Designing an antibody for an acidic patch on a core-binding domain

A surface crowded with carboxylates is an awkward thing to bind. Aspartate and glutamate are comfortable in water, and a binder that covers them must replace the hydrogen bonds they give up. That is the problem on this core-binding (CB) domain-containing protein from Neolewinella aurantiaca, where acidic helices and loops surround a few arginines and small nonpolar patches. Every structure and binding effect here is computed, and none is measured.

The target: MAHHPDCQPDIDRFVAHLRVAGMTSSTIINYARSLRDLMEYHHAEADAITARDILAFLAEREKSIGKSTLNTLCYALKYFYGKVLGDPDRIAVDFEDQLRNFSSRQANQFQPQTAR

The starting antibody Fv: VH: DVQLQESGPSLVKPSQTLSLTCSVTGDSISSGSWSWIRKFPGNRLEYMGYVGSSGLTYYNPSLKSRISITRDTSKNQYYLDLNSVTTEDTATYYCANFKLSYWGQGTLVTVSA VL: DIVLTQSPATLSVTPGNSVSLSCRASQSVLKFLHWYQQKSHESPRLLIKYASKRESGIPSRFRGRGRGTRFRLSINSVETEDFGMYFCQQSFDRPFTFGGGTKLEIK

Predicted starting complex, target first:
Amino acid sequence: MAHHPDCQPDIDRFVAHLRVAGMTSSTIINYARSLRDLMEYHHAEADAITARDILAFLAEREKSIGKSTLNTLCYALKYFYGKVLGDPDRIAVDFEDQLRNFSSRQANQFQPQTAR
Amino acid sequence: DVQLQESGPSLVKPSQTLSLTCSVTGDSISSGSWSWIRKFPGNRLEYMGYVGSSGLTYYNPSLKSRISITRDTSKNQYYLDLNSVTTEDTATYYCANFKLSYWGQGTLVTVSA
Amino acid sequence: DIVLTQSPATLSVTPGNSVSLSCRASQSVLKFLHWYQQKSHESPRLLIKYASKRESGIPSRFRGRGRGTRFRLSINSVETEDFGMYFCQQSFDRPFTFGGGTKLEIK
């Protein structure tokens, strides 16, 4: 049975930061789910997830969610890496344009870096 | 404020396991990811792998199954084991944080009969 | 693996002159390209992160630019302490890789 990374420490840190920042319960729940989904998609701790990993996750989610939901997901991840991990550059400022180029070039060729 | 320091033997015989320790001060290793890098003679740098905050590891495929990176959070240390070494593994070994912004001083390991 | 090709391999310069070092990636790394200086018997020192952001404590004569596959490190008015090796490194995708280096030496 493969070892699954425990994402709860990163999630707990995120939630605590969001509570101190005064975010609504609805926002906290949605943001925490966004981070958990990313971490589970890659089977990796948040700090070890690369820019390419984030783009691959967003490209896959783009196939099944609307643009508004995708934008919210992106902002949740930008908040986490920027405000909680102190690494605002992990997610490119123009990631929406980068995602569009990544998705069109990687269509049907990209495979997620997940353990099965 | 974060400091890393490598320790271990400077000479290892071929076919043995190279074992190094990185001691970290000024931060808890349980809160981030930590790397090993080596520099060969001739100035070629190679990223070897990391151990993450949950203990999950990544190893450069160039090292295949020879590499193991482990940690002891109670000692705030993490370790490199490189099995079945040859003279081609002679290099200066560095520990560093994941972002590679804090580096240890480096330790030269010579693999020689 | 993403290959980083640095040029030139060696760059001779008289102190006070300015230089530019190149790093080319085999595929786009967006802005996830970093520059290091390494002097003899020292650890690598991070100079520029994310293509263009100087690390704290790095003199303003060091400037980075680029995005995608082409990057440059500029050193205005080279000082004697600047001689040594310079490496680019990408953090876009695993394995993270380094360029082969540019040796900056006194002319």

Antibody residues are labelled heavy or light and numbered sequentially along each chain; all others belong to the target. Each trial makes two swaps in the reference, the best design so far.

Trial 1. What happens in CDR-H2 when heavy Gly52, which grazes Glu45, goes to Asn, and heavy Leu56, which rests on Pro5, goes to Pro?

Prediction: Binding is reduced. Both new residues lie against Glu45, but heavy Ser54 stops packing there and the Pro5 contact goes. Replacing glycine and adding proline may constrain the loop unfavorably.

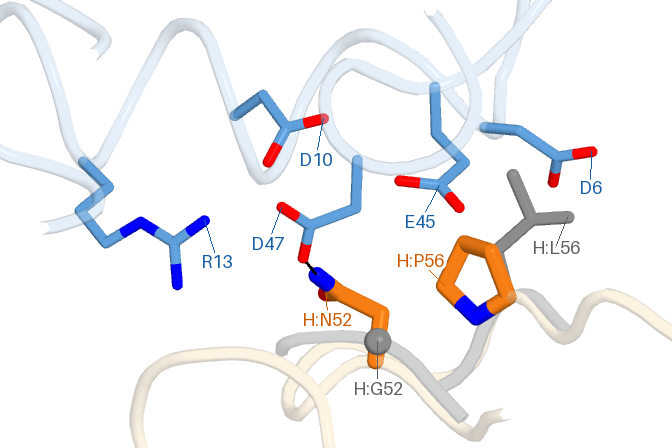
Heavy Gly52 to Asn and Leu56 to Pro near Glu45 and Asp47, with the old binder laid onto the new pose, old side chains gray, new ones orange and target residues blue. Only one of the repeated predictions is pictured each time, with dashes for its possible hydrogen bonds; the text counts only contacts that most of the models share.

Trial 2. What about light Lys53 to Asn and light Phe92 to Leu? The lysine forms a salt bridge with Asp89, while the phenylalanine, in CDR-L3, covers Ala51, Arg52 and Leu55.

Prediction: The effect is negative. The asparagine offers Asp89 only a neutral hydrogen bond, and the leucine reaches only Arg52. Either loss could be responsible.

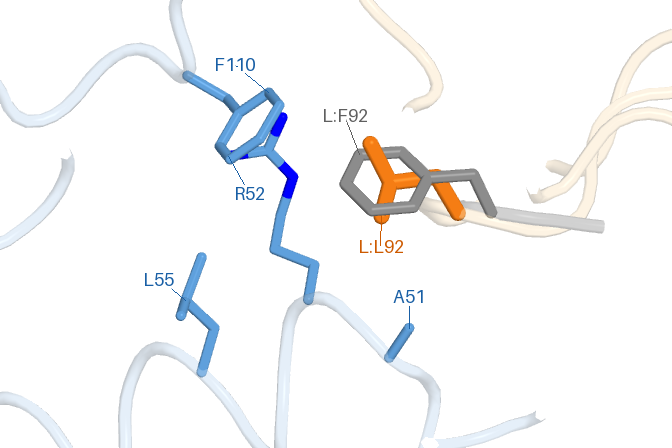
Light Phe92 to Leu beside Ala51, Arg52 and Leu55.

Trial 3. How does the design respond to heavy Ser54 to Arg and light Phe32 to Trp? The serine hydrogen-bonds to Glu45, and the CDR-L1 ring touches Ala51 and Arg90.

Prediction: Binding is essentially unchanged. The arginine forms a salt bridge with Asp10, while the tryptophan exchanges Arg90 for Gln98. Gains and losses may cancel.

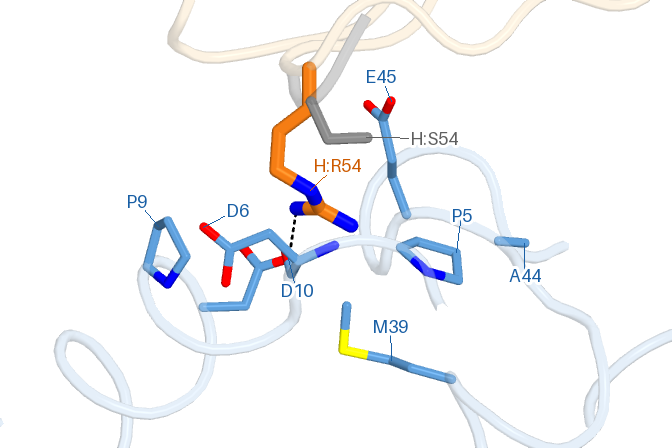
Heavy Ser54 to Arg among Asp6, Pro9, Asp10 and Glu45.

Trial 4. What if heavy Ser54, next to Glu45, goes to Asp, and light Phe92, over Ala51, Arg52 and Leu55, goes to Arg?

Prediction: This is expected to be a much weaker binder, and no reliable pose emerges. Each swap would place a charge beside a like charge, so repulsion is a plausible cause.

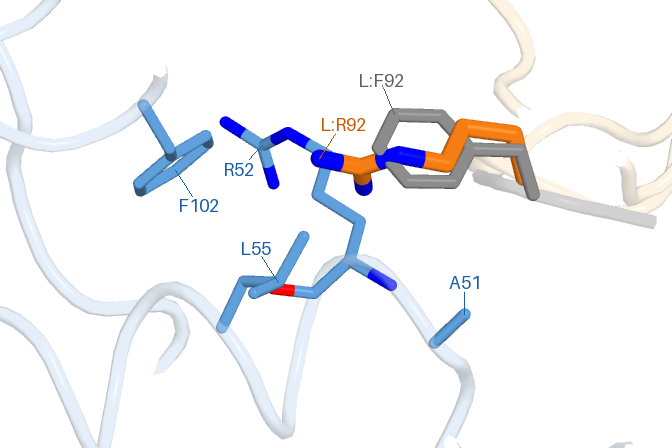
Light Phe92 to Arg near Arg52 and Leu55, with the variant laid onto the earlier pose.

Trial 5. What comes of heavy Ser54 to Tyr and light Lys31 to Ile? The serine bonds to Glu45, and the lysine pairs with Asp89.

Prediction: Binding is improved, and this becomes the reference. The tyrosine spreads over Pro9, Asp10 and Glu45, and neighboring heavy Gly55 gains a backbone bond to Glu45. The isoleucine only brushes Asp89, so the broader heavy-chain contact probably outweighs the lost salt bridge.

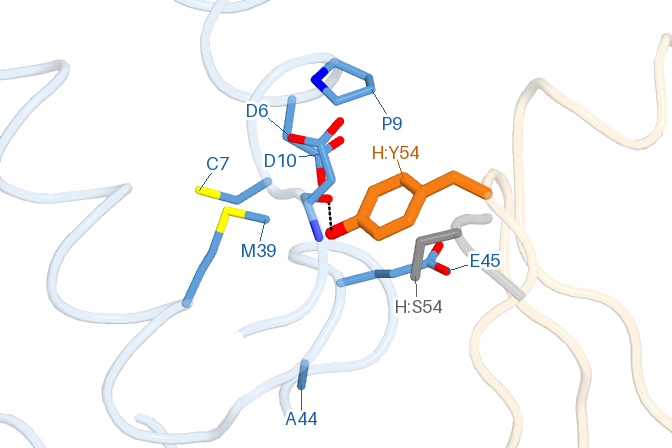
Heavy Ser54 to Tyr beside Pro9, Asp10 and Glu45.

Trial 6. What do two arginines do, with heavy Trp34 to Arg and light Tyr50 to Arg? The tryptophan has no lasting target contact, while the CDR-L2 tyrosine hydrogen-bonds to Asp87 and leans on Asp89.

Prediction: The effect is positive, and both swaps carry forward. Light Arg50 bridges both aspartates, a natural match of charges. Heavy Arg34 stays off the target, but adjacent heavy Ser33 regains a backbone bond to Asp47 that disappeared in trial 5. Either swap could contribute.

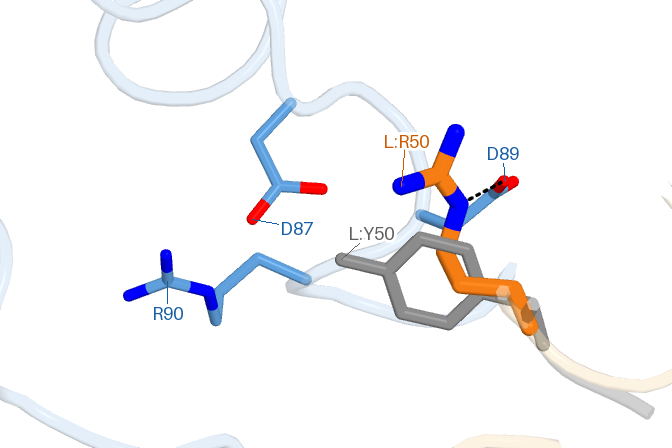
Light Tyr50 to Arg near Asp87, Asp89 and Arg90.

Trial 7. What follows from removing two hydroxyls, with heavy Tyr54 to Phe and light Ser91 to Gly? In this reference the tyrosine hydrogen-bonds to both the side chain and backbone of Asp10, while the serine hardly meets Thr50.

Prediction: Binding is sharply reduced. The phenylalanine loses Asp10 and moves toward Pro5 and Asp6, suggesting that the hydroxyl anchors the ring. The glycine changes no contact, though it could loosen CDR-L3.

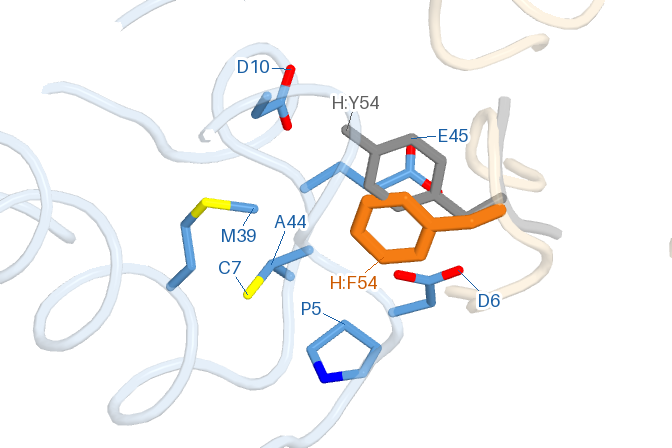
Heavy Tyr54 to Phe among Pro5, Asp6, Asp10 and Glu45.

Trial 8. How about heavy Ser33 to Gly and heavy Tyr50 to Trp? The CDR-H1 serine grips Asp47 through its backbone and hydroxyl, and the tyrosine sits on Ala48.

Prediction: The pair is expected to impair binding. The tryptophan still covers Ala48, but the glycine lets go of Asp47, which is the more visible cost.

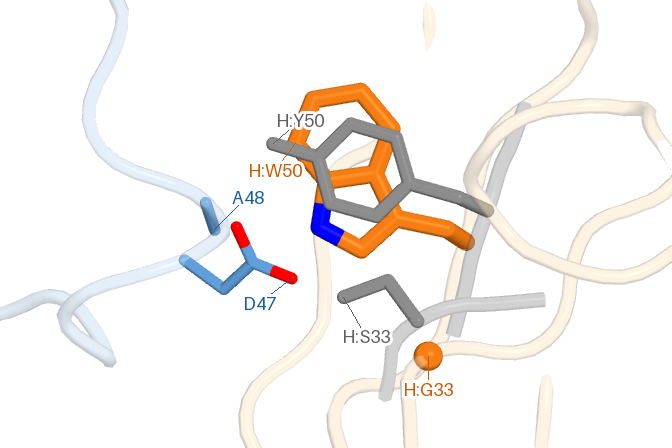
Heavy Ser33 to Gly and Tyr50 to Trp beside Asp47 and Ala48.

Trial 9. What happens with heavy Tyr54 to Leu and heavy Leu56 to Gln? The tyrosine holds Asp10, and the leucine now lies along Ala44 and Glu45.

Prediction: The effect is strongly negative. Heavy Leu54 touches only Asp6, and although the glutamine bonds to Glu45, heavy Ser33 and Gly55 lose their bonds to Asp47 and Glu45, respectively. Without an anchor at Asp10, the loop seems to sit differently.

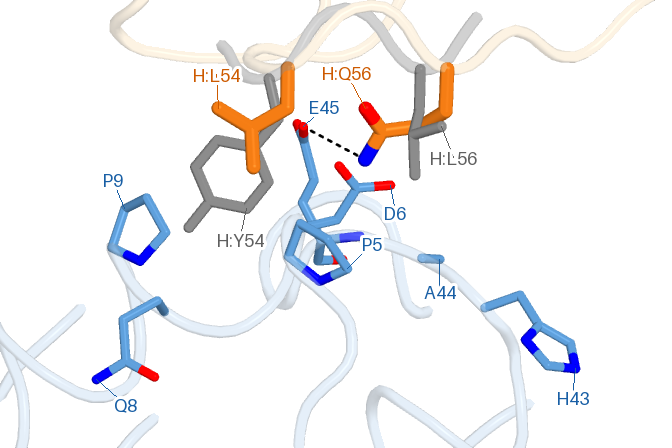
Heavy Tyr54 to Leu and Leu56 to Gln near Asp6, Pro9 and Glu45.

Trial 10. What if heavy Tyr50, on Ala48, goes to Trp, while heavy Gly52, just within reach of Glu45, goes to Glu?

Prediction: A weaker binder is expected. The glutamate bonds to the backbone of Glu45 but brings two negative charges together, which probably costs something. The tryptophan scarcely reaches Ala48, and heavy Ser33 switches from Asp47 to Glu45.

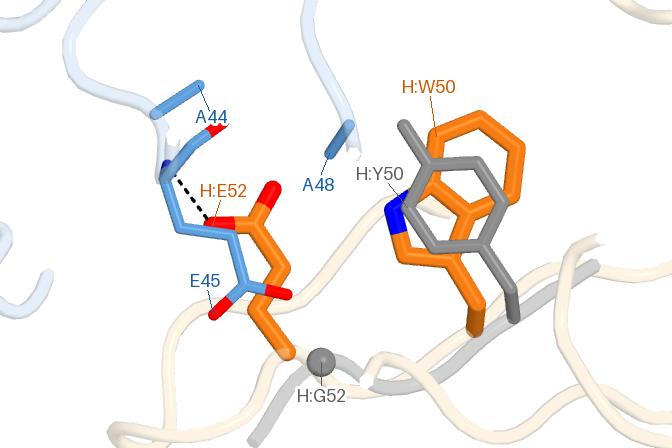
Heavy Gly52 to Glu and Tyr50 to Trp near Glu45 and Ala48.

Trial 11. How does the complex take heavy Leu56 to Asn and light Arg50 to Ile? The leucine contacts Ala44 and Glu45, and the arginine pairs with Asp87 and Asp89.

Prediction: Binding falls steeply. The asparagine bonds to Glu45, but the isoleucine keeps only a nonpolar contact with Asp89. The pose shifts and heavy-chain contacts with Asp47 and Ala48 are lost, so the damage seems to spread beyond the swaps.

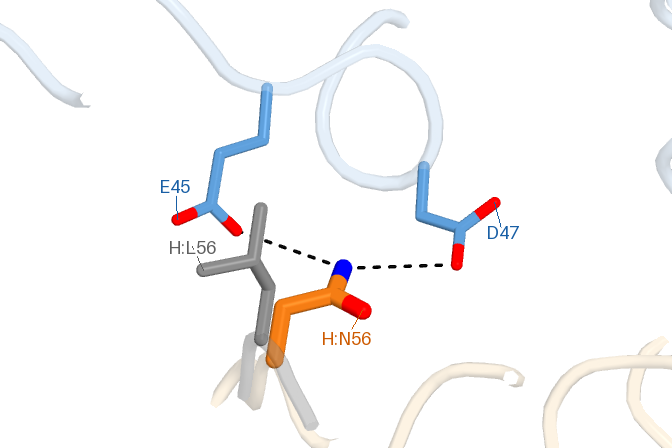
Heavy Leu56 to Asn near Glu45 and Asp47, with the old binder laid onto the new pose.

Trial 12. What about light Phe32 to Ile together with light Arg50 to Ile? The ring spans Ala51, Asp89 and Arg90, close to the arginine's two salt bridges.

Prediction: Binding is reduced. Light Ile32 retains only Ala51, and light Ile50 only Asp89. These shorter side chains probably cover too little, and neither can hydrogen-bond to Asp87.

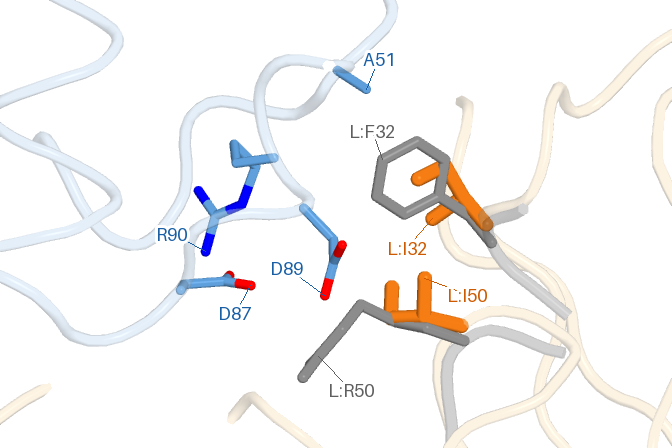
Light Phe32 to Ile and Arg50 to Ile near Ala51, Asp87, Asp89 and Arg90.

Trial 13. What if light Phe32, over Ala51, Asp89 and Arg90, again goes to Ile, this time with heavy Ser53 to Glu? The serine bonds to Glu45 through both backbone and side chain.

Prediction: The effect is markedly negative. The glutamate finds Arg13 but abandons Glu45 and approaches Asp10, while the isoleucine again touches only Ala51. One new salt bridge apparently cannot cover these costs.

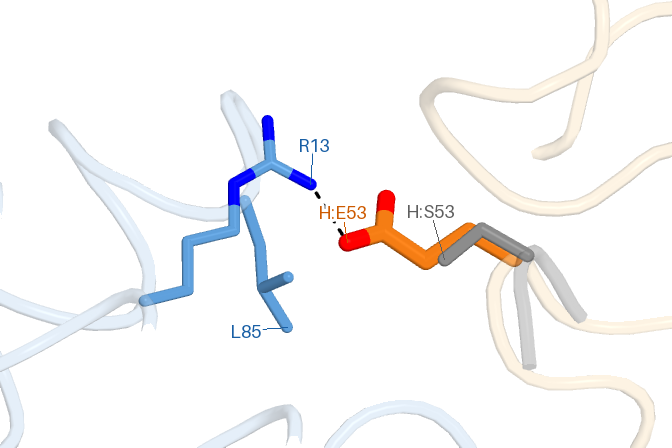
Heavy Ser53 to Glu near Arg13 and Leu85, with the old binder laid onto the new pose.

Trial 14. What comes of heavy Tyr54 to Glu and light Arg94 to Gly? The tyrosine bonds to Asp10, while the arginine pairs with Asp53 and bonds to the backbone of Ala48.

Prediction: A far weaker binder is expected, with no dependable pose. The likely reason is that each chain loses an anchor while another acid faces Asp10 and Glu45.

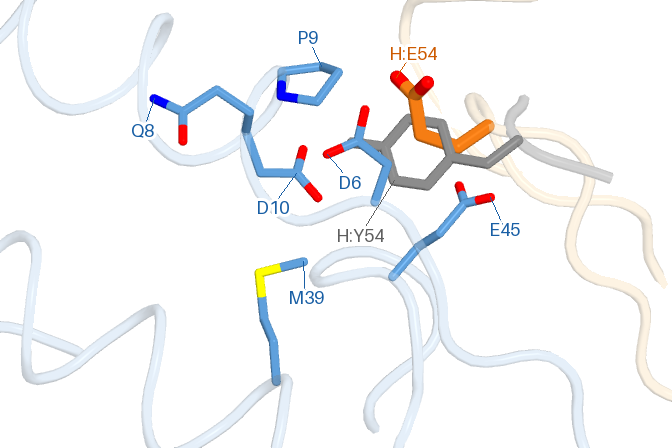
Heavy Tyr54 to Glu among Asp6, Asp10 and Glu45.

Trial 15. What happens with heavy Tyr54 to Trp and heavy Leu56 to Arg? Between them, the current residues cover Pro9, Asp10, Ala44 and Glu45.

Prediction: Binding is about the same, so the reference stays. The tryptophan keeps a hydrogen bond to Asp10, and the arginine pairs with Asp6. Since Phe and Leu cannot make that Asp10 bond, a large hydrogen-bond donor looks like the useful feature at heavy 54.

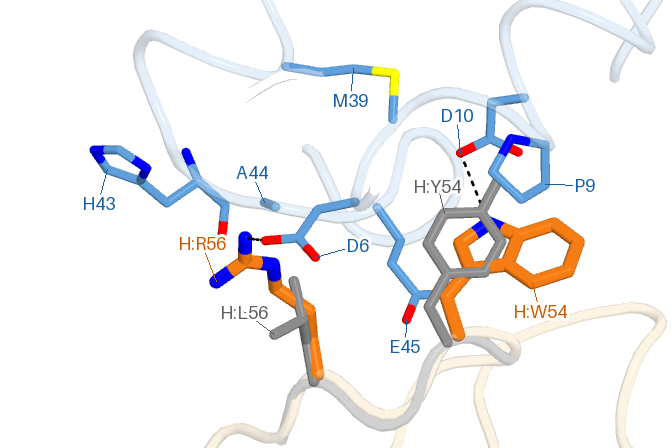
Heavy Tyr54 to Trp and Leu56 to Arg near Asp6, Asp10 and Glu45.

Trial 16. How does the design fare with light Arg50 back to Tyr and light Phe92 to Tyr? The arginine bridges Asp87 and Asp89, and the phenylalanine covers Ala51, Arg52 and Leu55.

Prediction: Binding is improved, making this the new reference. Light Tyr50 recovers its hydrogen bond to Asp87, and light Tyr92 keeps the old ring's contacts. The contacts do not explain the gain, but they suggest that light 50 can do without a charge.

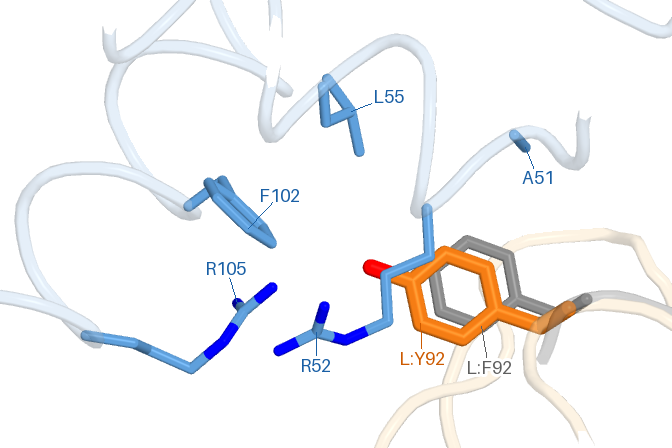
Light Phe92 to Tyr beside Ala51, Arg52 and Leu55.

Trial 17. What about heavy Leu56 to His and light Leu30 to Ile? The first touches Pro5, Ala44 and Glu45, and the second rests on Gln98.

Prediction: Binding holds level, and neither swap is kept. The histidine trades some packing for a hydrogen bond to Glu45, seemingly an even exchange, and the isoleucine stays on Gln98.

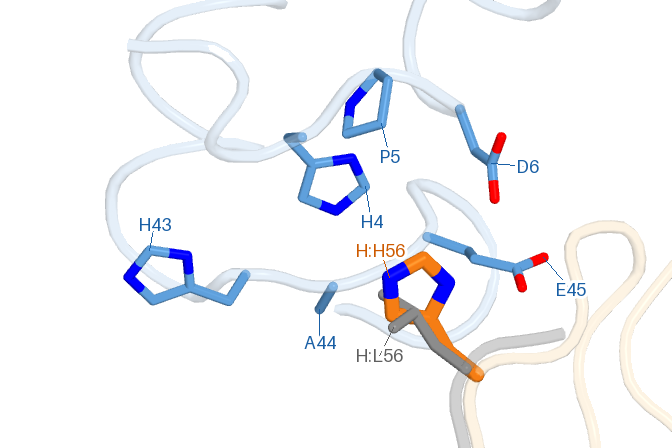
Heavy Leu56 to His near Pro5, Ala44 and Glu45.

Trial 18. What follows from heavy Ser53 to Pro and light Phe96 to Tyr? The serine's backbone bonds to Glu45, and the phenylalanine lies against Thr50.

Prediction: The pair is expected to impair binding severely. Proline has no backbone NH to donate and merely touches Glu45. The tyrosine stays on Thr50, though its hydroxyl may also be poorly accommodated.

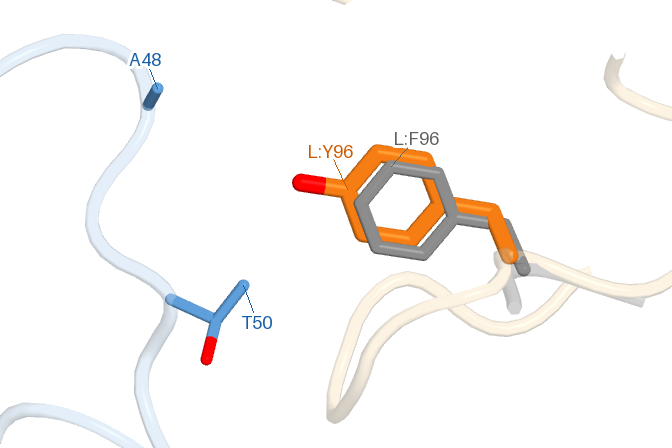
Light Phe96 to Tyr beside Ala48 and Thr50.

The best design comes from trial 16 and is predicted to bind far better than the start. It carries heavy Trp34 to Arg, heavy Ser54 to Tyr, light Lys31 to Ile and light Phe92 to Tyr.

Its sequence: VH: DVQLQESGPSLVKPSQTLSLTCSVTGDSISSGSRSWIRKFPGNRLEYMGYVGSYGLTYYNPSLKSRISITRDTSKNQYYLDLNSVTTEDTATYYCANFKLSYWGQGTLVTVSA VL: DIVLTQSPATLSVTPGNSVSLSCRASQSVLIFLHWYQQKSHESPRLLIKYASKRESGIPSRFRGRGRGTRFRLSINSVETEDFGMYFCQQSYDRPFTFGGGTKLEIK

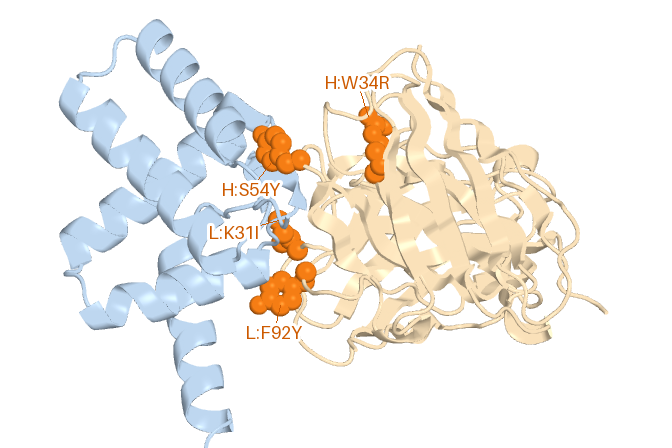
The final complex, with the target pale blue, the binder pale orange and side chains that differ from the start as orange spheres.

So what does this target want? With every swap tested in a pair, individual roles remain inferences. On the heavy chain, the predictions favor a hydrogen-bonding aromatic at 54 to cover Pro9 and hold Asp10, serine at 33 for Asp47, and a CDR-H2 backbone free to bond to Glu45, with glycine at 52 and serine at 53. Heavy 56 accepts Leu, His or Arg.

On the light chain, they favor aromatics at 32 and 92 around Ala51, a donor such as tyrosine at 50 for Asp87, and the existing salt bridges from light Lys53 to Asp89 and light Arg94 to Asp53. They disfavor acids or proline in CDR-H2, arginine facing the target's Arg52, and aliphatic replacements for the contact rings. Extra positive charge brings no consistent predicted gain, even on this acidic surface, where well-placed hydrogen bonds and broad ring contacts appear to count for more.